# Fitting a nanobody to an SNase-like nuclease

How can one binder suit a surface where an exposed aromatic ring and other oily groups lie among charged side chains? Oily patches favor close cover, while charges and backbone groups need partners if they lose contact with water. This site belongs to an SNase-like nuclease from Rhodobacterales, and the binder is a 117-residue nanobody. All structures and outcomes here are computed, not measured.

Target: MVKNCFIIGGRHVRNLVIVLLMGWAPIAAAEDHADNPYERYTAEVIRIIDGDTLEVRVELWPGLTASYSVRVRGIDAPERRGADCEEERAWGEEARQRAERLYDPESLVRLQNVEYDVYSGRVVADVLRWRSDRWLSFADEMIERGMAVEWYPDQDNILWCDLAQATI

Starting nanobody: QVQLVESGGGLVQAGGSLRLSCAASGINFGAYAIAWYRQDPGKQRALVARIIGESVTVYDDSVKGRFTISRDNAKNTVHLQMNSLKPEDTAVYYCNARSIRNGRQYWGQGTQVTVSS

The predicted pose of the binder on its target:
Amino acid sequence: MVKNCFIIGGRHVRNLVIVLLMGWAPIAAAEDHADNPYERYTAEVIRIIDGDTLEVRVELWPGLTASYSVRVRGIDAPERRGADCEEERAWGEEARQRAERLYDPESLVRLQNVEYDVYSGRVVADVLRWRSDRWLSFADEMIERGMAVEWYPDQDNILWCDLAQATI
Amino acid sequence: QVQLVESGGGLVQAGGSLRLSCAASGINFGAYAIAWYRQDPGKQRALVARIIGESVTVYDDSVKGRFTISRDNAKNTVHLQMNSLKPEDTAVYYCNARSIRNGRQYWGQGTQVTVSS
Repeated sequence: MVKNCFIIGGRHVRNLVIVLLMGWAPIAAAEDHADNPYERYTAEVIRIIDGDTLEVRVELWPGLTASYSVRVRGIDAPERRGADCEEERAWGEEARQRAERLYDPESLVRLQNVEYDVYSGRVVADVLRWRSDRWLSFADEMIERGMAVEWYPDQDNILWCDLAQATI
Repeated sequence: QVQLVESGGGLVQAGGSLRLSCAASGINFGAYAIAWYRQDPGKQRALVARIIGESVTVYDDSVKGRFTISRDNAKNTVHLQMNSLKPEDTAVYYCNARSIRNGRQYWGQGTQVTVSS
């Protein structure tokens, strides 16, 4: 399906001189944002692995389920395993426990913008839960509780031990 | 406007106790690592105790077992319970908040603790 979209400016000009911009190449391929069948999934939480990673179960087809390790997009949390110092390890365990209280096993979540990472064999996604009257973001909930920071792969690593042990 | 206000300092005999408090306005302590520092005349400020996350604490070796840091995020306050005080604990004590996100720091004005022999 191909969709064409034209945007014509000139909100204060009554003359349609802008119409004579027909020489402006129309967008040759209308941006078609076809519905991505992998854009949104309902998943069941199996367990919280750490403050930015959980395991979920997804029903892909009637009678066909799969489990995925999901890396929550846009955050980094202190490490539990492989932590560089005891303070980071302890902080990472608090983060895991907080996430588990909010996103407890057997509860449902929505996965959005799902990407498979071939190098790690994990899924990267936005993770949301429904609460009362709105969707809550896993990433936002962890950030506001001081259990994660905003982070993307093109940024330097978070030095959790330096944050925990910072001096003047 | 960010403001940290210390209280609870004063004069106490050796072996006694004090409870320092730090109240914050303009920031939410939950997103901060909170610490108490001390300063002796002519010296740099030195870490006494830090609390990060909900309950992860770090203490200077000289105060372990005697001092306890705690936080109450609902009241936006942090406390330092100082027990078994010694004359060498005499100093000005400062509250410090360090942002987990970007490392930005805020300092209180300090409170004097004096421990007499």

Numbering is sequential along each chain, with no antibody scheme. Every swap is in the binder, usually in its binding loops, CDR1 to CDR3. Each candidate is compared with the working design, the best so far.

## S to L at position 55, R to G at position 98

Problem: Can two polar loop residues give way to leucine and glycine?

Solution: The candidate scores far below the working design and has no reliable pose. Binder S55 normally hydrogen-bonds to target E94, and binder R98 to the backbone of target T167. Neither new side chain can donate such a bond, so either swap could be responsible.

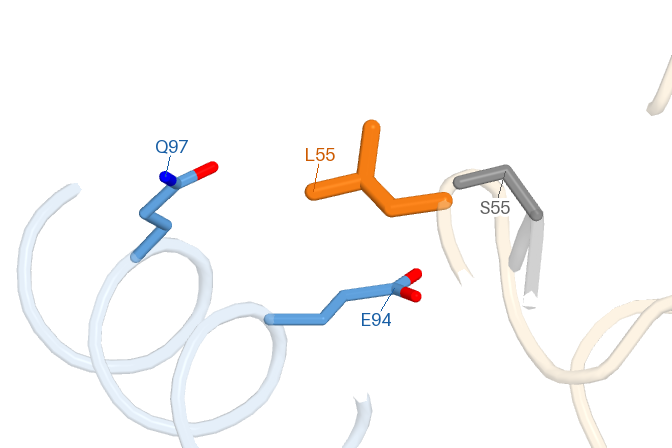
S to L at position 55 near target E94 and Q97, with the old side chain gray, the new one orange and target residues blue. Dashes in these pictures mark polar contacts in a single prediction; some don't hold up in repeat predictions, and the text doesn't count them.

## E to M at position 54, R to Y at position 98

Problem: What if two charged residues become neutral?

Solution: The pair is predicted to be very harmful, leaving the placement uncertain. Binder E54 forms salt bridges with the target's R98 and R101, which methionine cannot replace. The binder's own R98 changes too, so the cause stays open.

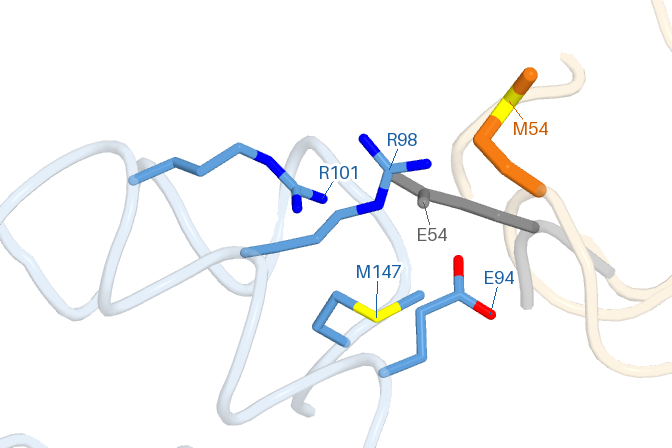
E to M at position 54, with target E94, R98, R101 and M147.

## I to Y at position 52, R to E at position 101

Problem: How do a ring in CDR2 and a reversed charge in CDR3 fare?

Solution: By the score they are far inferior, and no convincing complex emerges. Tyrosine may crowd the spot where binder I52 meets target W91 and A164. Glutamate may repel target E150, the salt-bridge partner of binder R101.

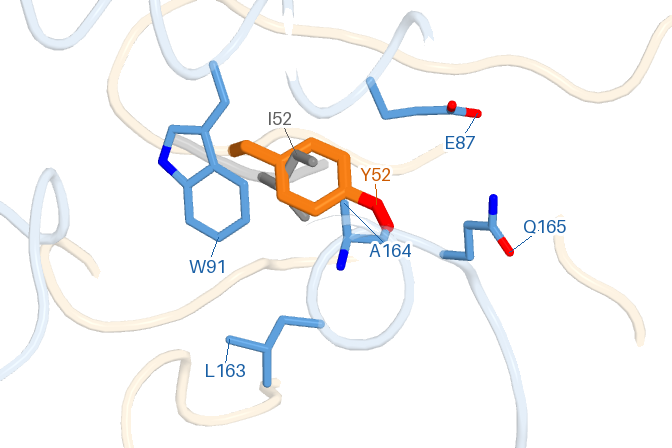
I to Y at position 52, with target W91, L163 and A164.

## R to K at position 50, G to S at position 53

Problem: What do two modest CDR2 swaps do?

Solution: They score far below the working design, without a dependable pose. Lysine may miss the hydrogen bond from binder R50 to the backbone of target A166. Serine adds bulk where binder G53 grazes target W91 and E94.

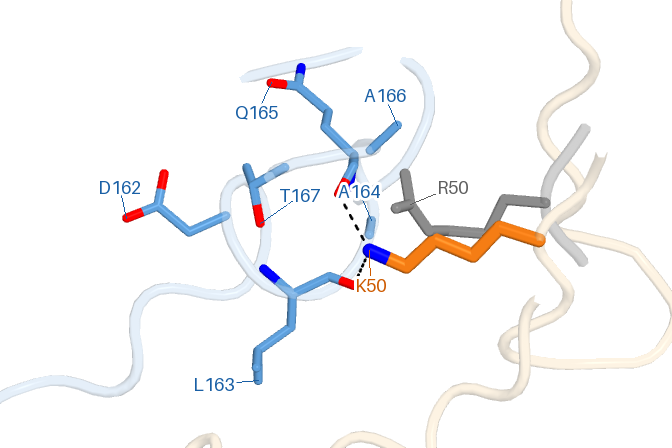
R to K at position 50, with target A164, Q165 and A166.

## G to P at position 53, E to I at position 54

Problem: Can CDR2 take two stiffer residues side by side?

Solution: This candidate is far inferior by the score, and its position is unresolved. Proline restricts the backbone and may reshape the loop, while isoleucine removes the charge that pairs with the target's arginines.

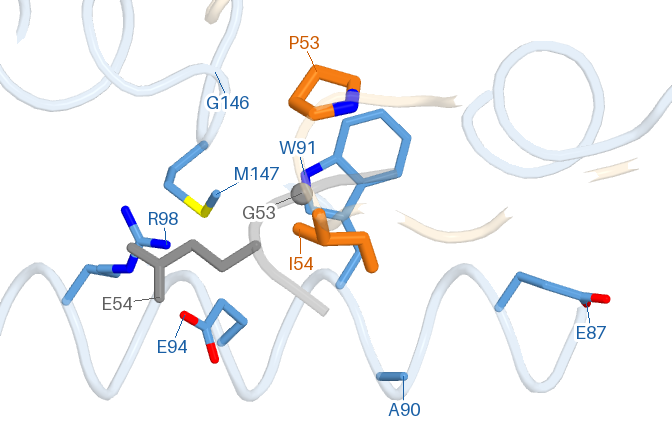
G to P at position 53 and E to I at position 54, with target W91, E94, R98 and M147.

## S to R at position 55, I to V at position 100

Problem: What happens when one side chain grows and another shrinks?

Solution: The prediction is strongly harmful, with no trustworthy pose. Arginine might pair with target E94, but it is much longer than serine. Valine may cover less of target W91, G146 and V149 than binder I100 does.

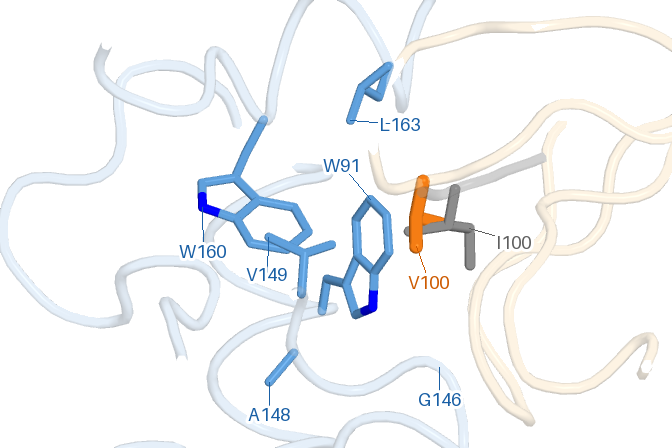
I to V at position 100, with target W91, G146 and V149.

## R to V at position 50, I to V at position 100

Problem: Does valine suit both CDR2 and CDR3?

Solution: The candidate scores far below the working design and cannot be placed with confidence. Valine at 50 cannot hydrogen-bond to the target backbone through its side chain. Valine at 100 appears in both this loss and the previous one, but never alone.

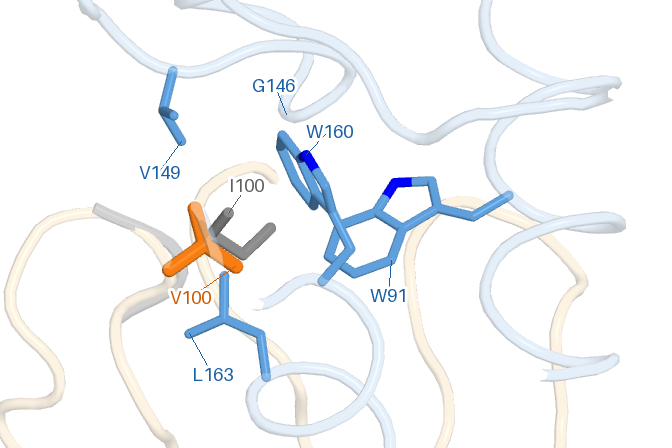
I to V at position 100, laid onto the earlier design's pose, with target W91, G146 and V149.

## I to V at position 52

Problem: How much does one carbon in CDR2 matter?

Solution: Removing it is predicted to be very helpful, and this becomes the working design. Binder V52 still rests against target W91 and A164. Binder R50 gains packing on target A164 and A166, and framework Y37 on target T167, while binder R98 loses its contacts with A166 and T167. The smaller side chain may let the surfaces settle together differently.

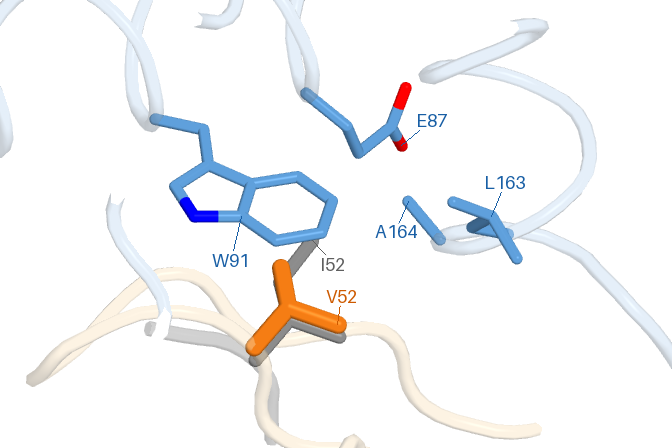
I to V at position 52, with target W91, L163 and A164.

## G to R at position 53, R to K at position 98

Problem: Is there room for an added positive charge in CDR2 and a different one in CDR3?

Solution: Far inferior by the score, this candidate lacks a credible pose. Binder G53 lies close to target W91, E94, G146 and M147, where arginine may not fit. Lysine may also lose the hydrogen bond that binder R98 now makes to the backbone of target I168.

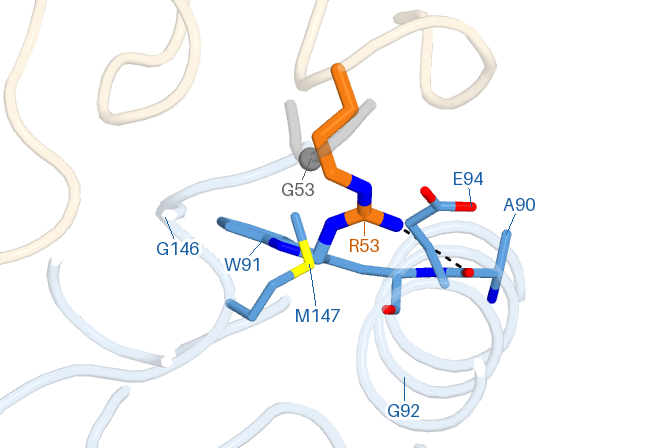
G to R at position 53, with target W91, E94, G146 and M147.

## V to A at position 56

Problem: What does trimming this CDR2 side chain do?

Solution: On its own, the swap is predicted to be very harmful, and the pose becomes uncertain. Binder V56 sits against target E87, A90, W91 and E94 along a helix. Alanine probably leaves too much of that surface uncovered.

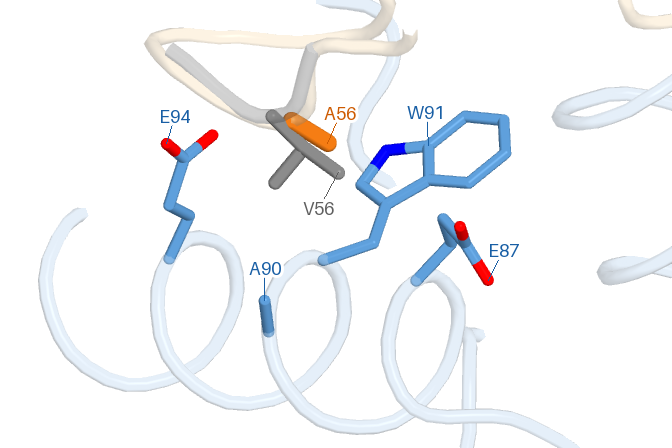
V to A at position 56, laid onto the earlier design's pose, with target E87, A90, W91 and E94.

## I to Y at position 100, R to K at position 101

Problem: How does CDR3 respond to a ring with lysine beside it?

Solution: The candidate scores above the working design and replaces it. Binder Y100 keeps target W91, G146 and V149, and trades W160 for L163. Binder K101 packs on target V149, without the arginine's salt bridge to E150 in this model. A broad ring may suit the oily patch, but the swaps cannot be credited separately.

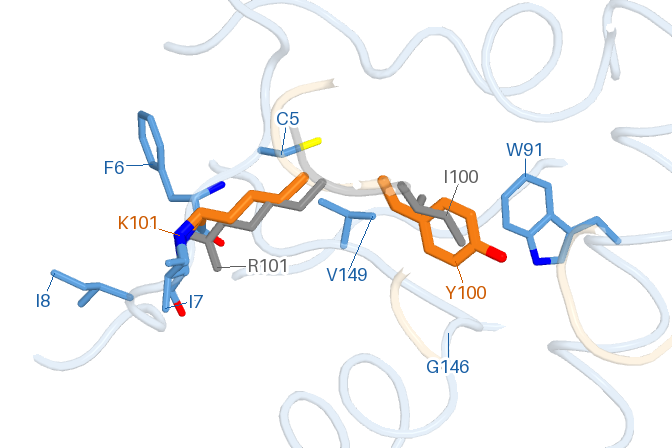
I to Y at position 100 and R to K at position 101, with target W91, G146 and V149.

## A to T at position 31, R to S at position 50

Problem: What do small hydroxyl side chains bring to CDR1 and CDR2?

Solution: Superior by the score, both are carried forward. Binder T31 packs on target E144, whereas alanine only brushes I143. Binder S50 hydrogen-bonds to the backbone of target A164, replacing the arginine's packing there. Binder R98 gains packing and a backbone hydrogen bond at target I168, while binder G30 loses its backbone bond to target G146. Either swap may supply the gain.

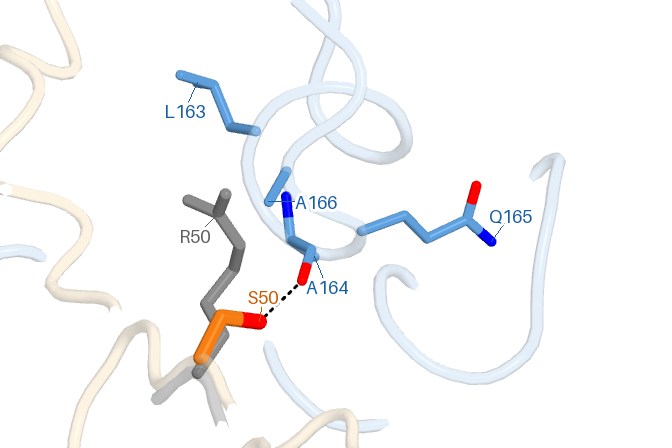
R to S at position 50, with target L163, A164, Q165 and A166.

## V to T at position 52, Y to D at position 100

Problem: Can these two positions become more polar?

Solution: The result scores far below the working design, with no settled pose. Binder V52 and Y100 both lie against target W91. Burying a hydroxyl, and especially a negative charge, against that ring is probably costly.

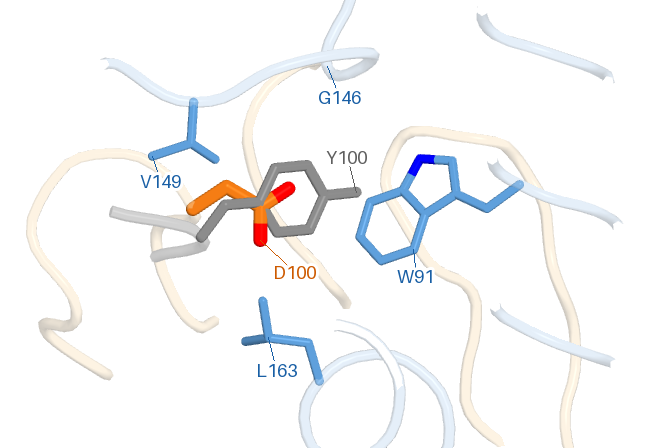
Y to D at position 100, laid onto the earlier design's pose, with target W91, G146, V149 and L163.

## S to Q at position 55

Problem: Does a longer, neutral polar side chain make a difference?

Solution: It is predicted to be harmless, scoring about level, so serine stays. The side-chain hydrogen bond to target E94 disappears, but the backbone bond remains and binder E54 gains packing on E94. The serine hydroxyl appears dispensable.

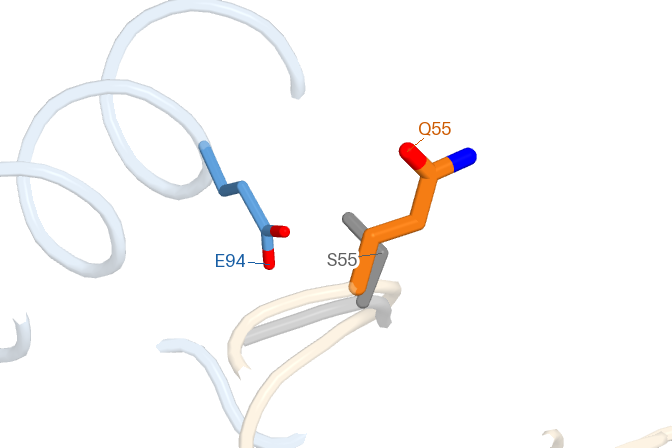
S to Q at position 55, with target E94.

## G to A at position 53, Y to F at position 100

Problem: What follows from adding a methyl and removing a hydroxyl?

Solution: The candidate is inferior by the score and is set aside. Binder F100 touches the same target residues as tyrosine. Binder A53 packs on target W91 and M147, while binder E54 loses M147. The methyl may displace its neighbor, though the missing hydroxyl could also matter.

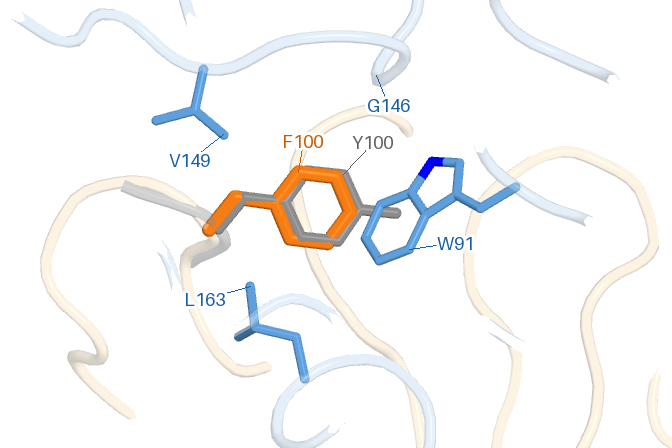
Y to F at position 100, with target W91, G146, V149 and L163.

## S to G at position 50, Y to M at position 100

Problem: How do two more flexible residues perform?

Solution: Together they are predicted to be very harmful, and no reliable pose is found. Glycine lacks the serine hydroxyl that can bond to the backbone of target A164. Methionine is oily but may cover the patch around target W91 less well than a ring.

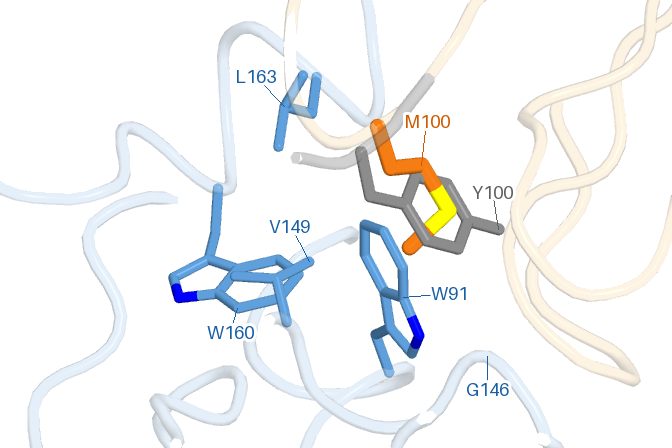
Y to M at position 100, with target W91, V149 and L163.

## S to N at position 55

Problem: What does a short amide do here?

Solution: It scores level with the working design, which is kept. Like glutamine, asparagine retains only the backbone hydrogen bond to target E94. Binder E54 gains a salt bridge with target R101, and binder V56 packs on target E94, with no clear net effect.

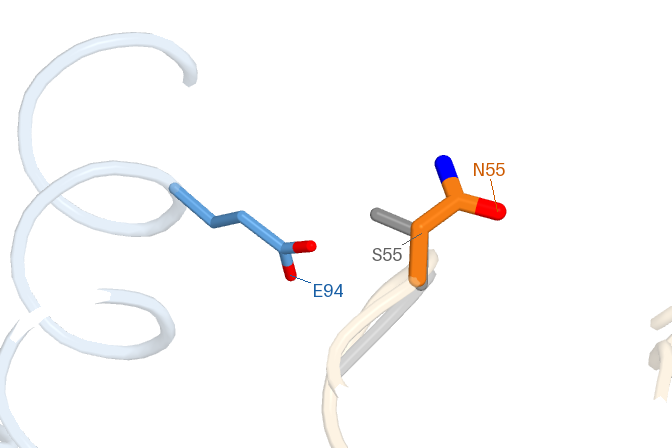
S to N at position 55, with target E94.

## What this target wants from a binder

The best design carries T31, S50, V52, Y100 and K101. It scores far above the start, and its interface is predicted with confidence.

Final nanobody: QVQLVESGGGLVQAGGSLRLSCAASGINFGTYAIAWYRQDPGKQRALVASIVGESVTVYDDSVKGRFTISRDNAKNTVHLQMNSLKPEDTAVYYCNARSYKNGRQYWGQGTQVTVSS

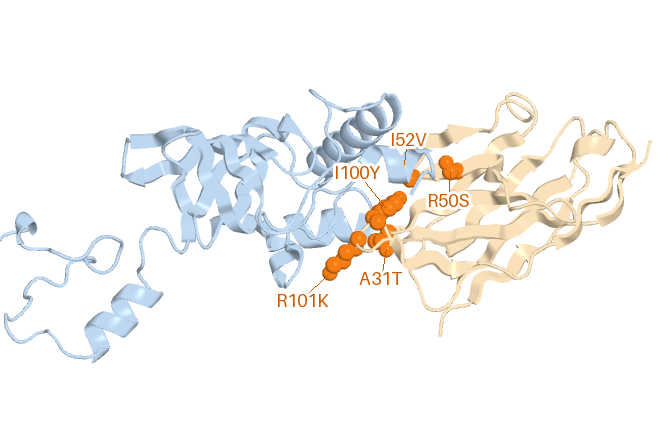
The whole final complex, with the target pale blue, the binder pale orange and side chains that differ from the start as orange spheres.

The predictions favor closely fitted, oily cover around target W91. Single swaps give the firmest evidence: valine is much better than isoleucine at binder position 52, and than alanine at 56. Tyrosine is favored at 100, though it is only tested alongside other swaps.

Polar contacts surround this core. Binder S50 and R98 bond to the target backbone at A164 and I168, and binder E54 pairs with target R98. In the final model, binder K101 forms a salt bridge with target E150, and binder T31 rests on target E144. Position 55 bonds to target E94 through its backbone and accepts serine, asparagine or glutamine.

The predictions argue against shrinking binder V56. More tentatively, since these swaps come in pairs, they disfavor any side chain at 53, replacing binder E54 or R98, a negative charge at 101, and more polar groups at 52 and 100 against the target's tryptophan.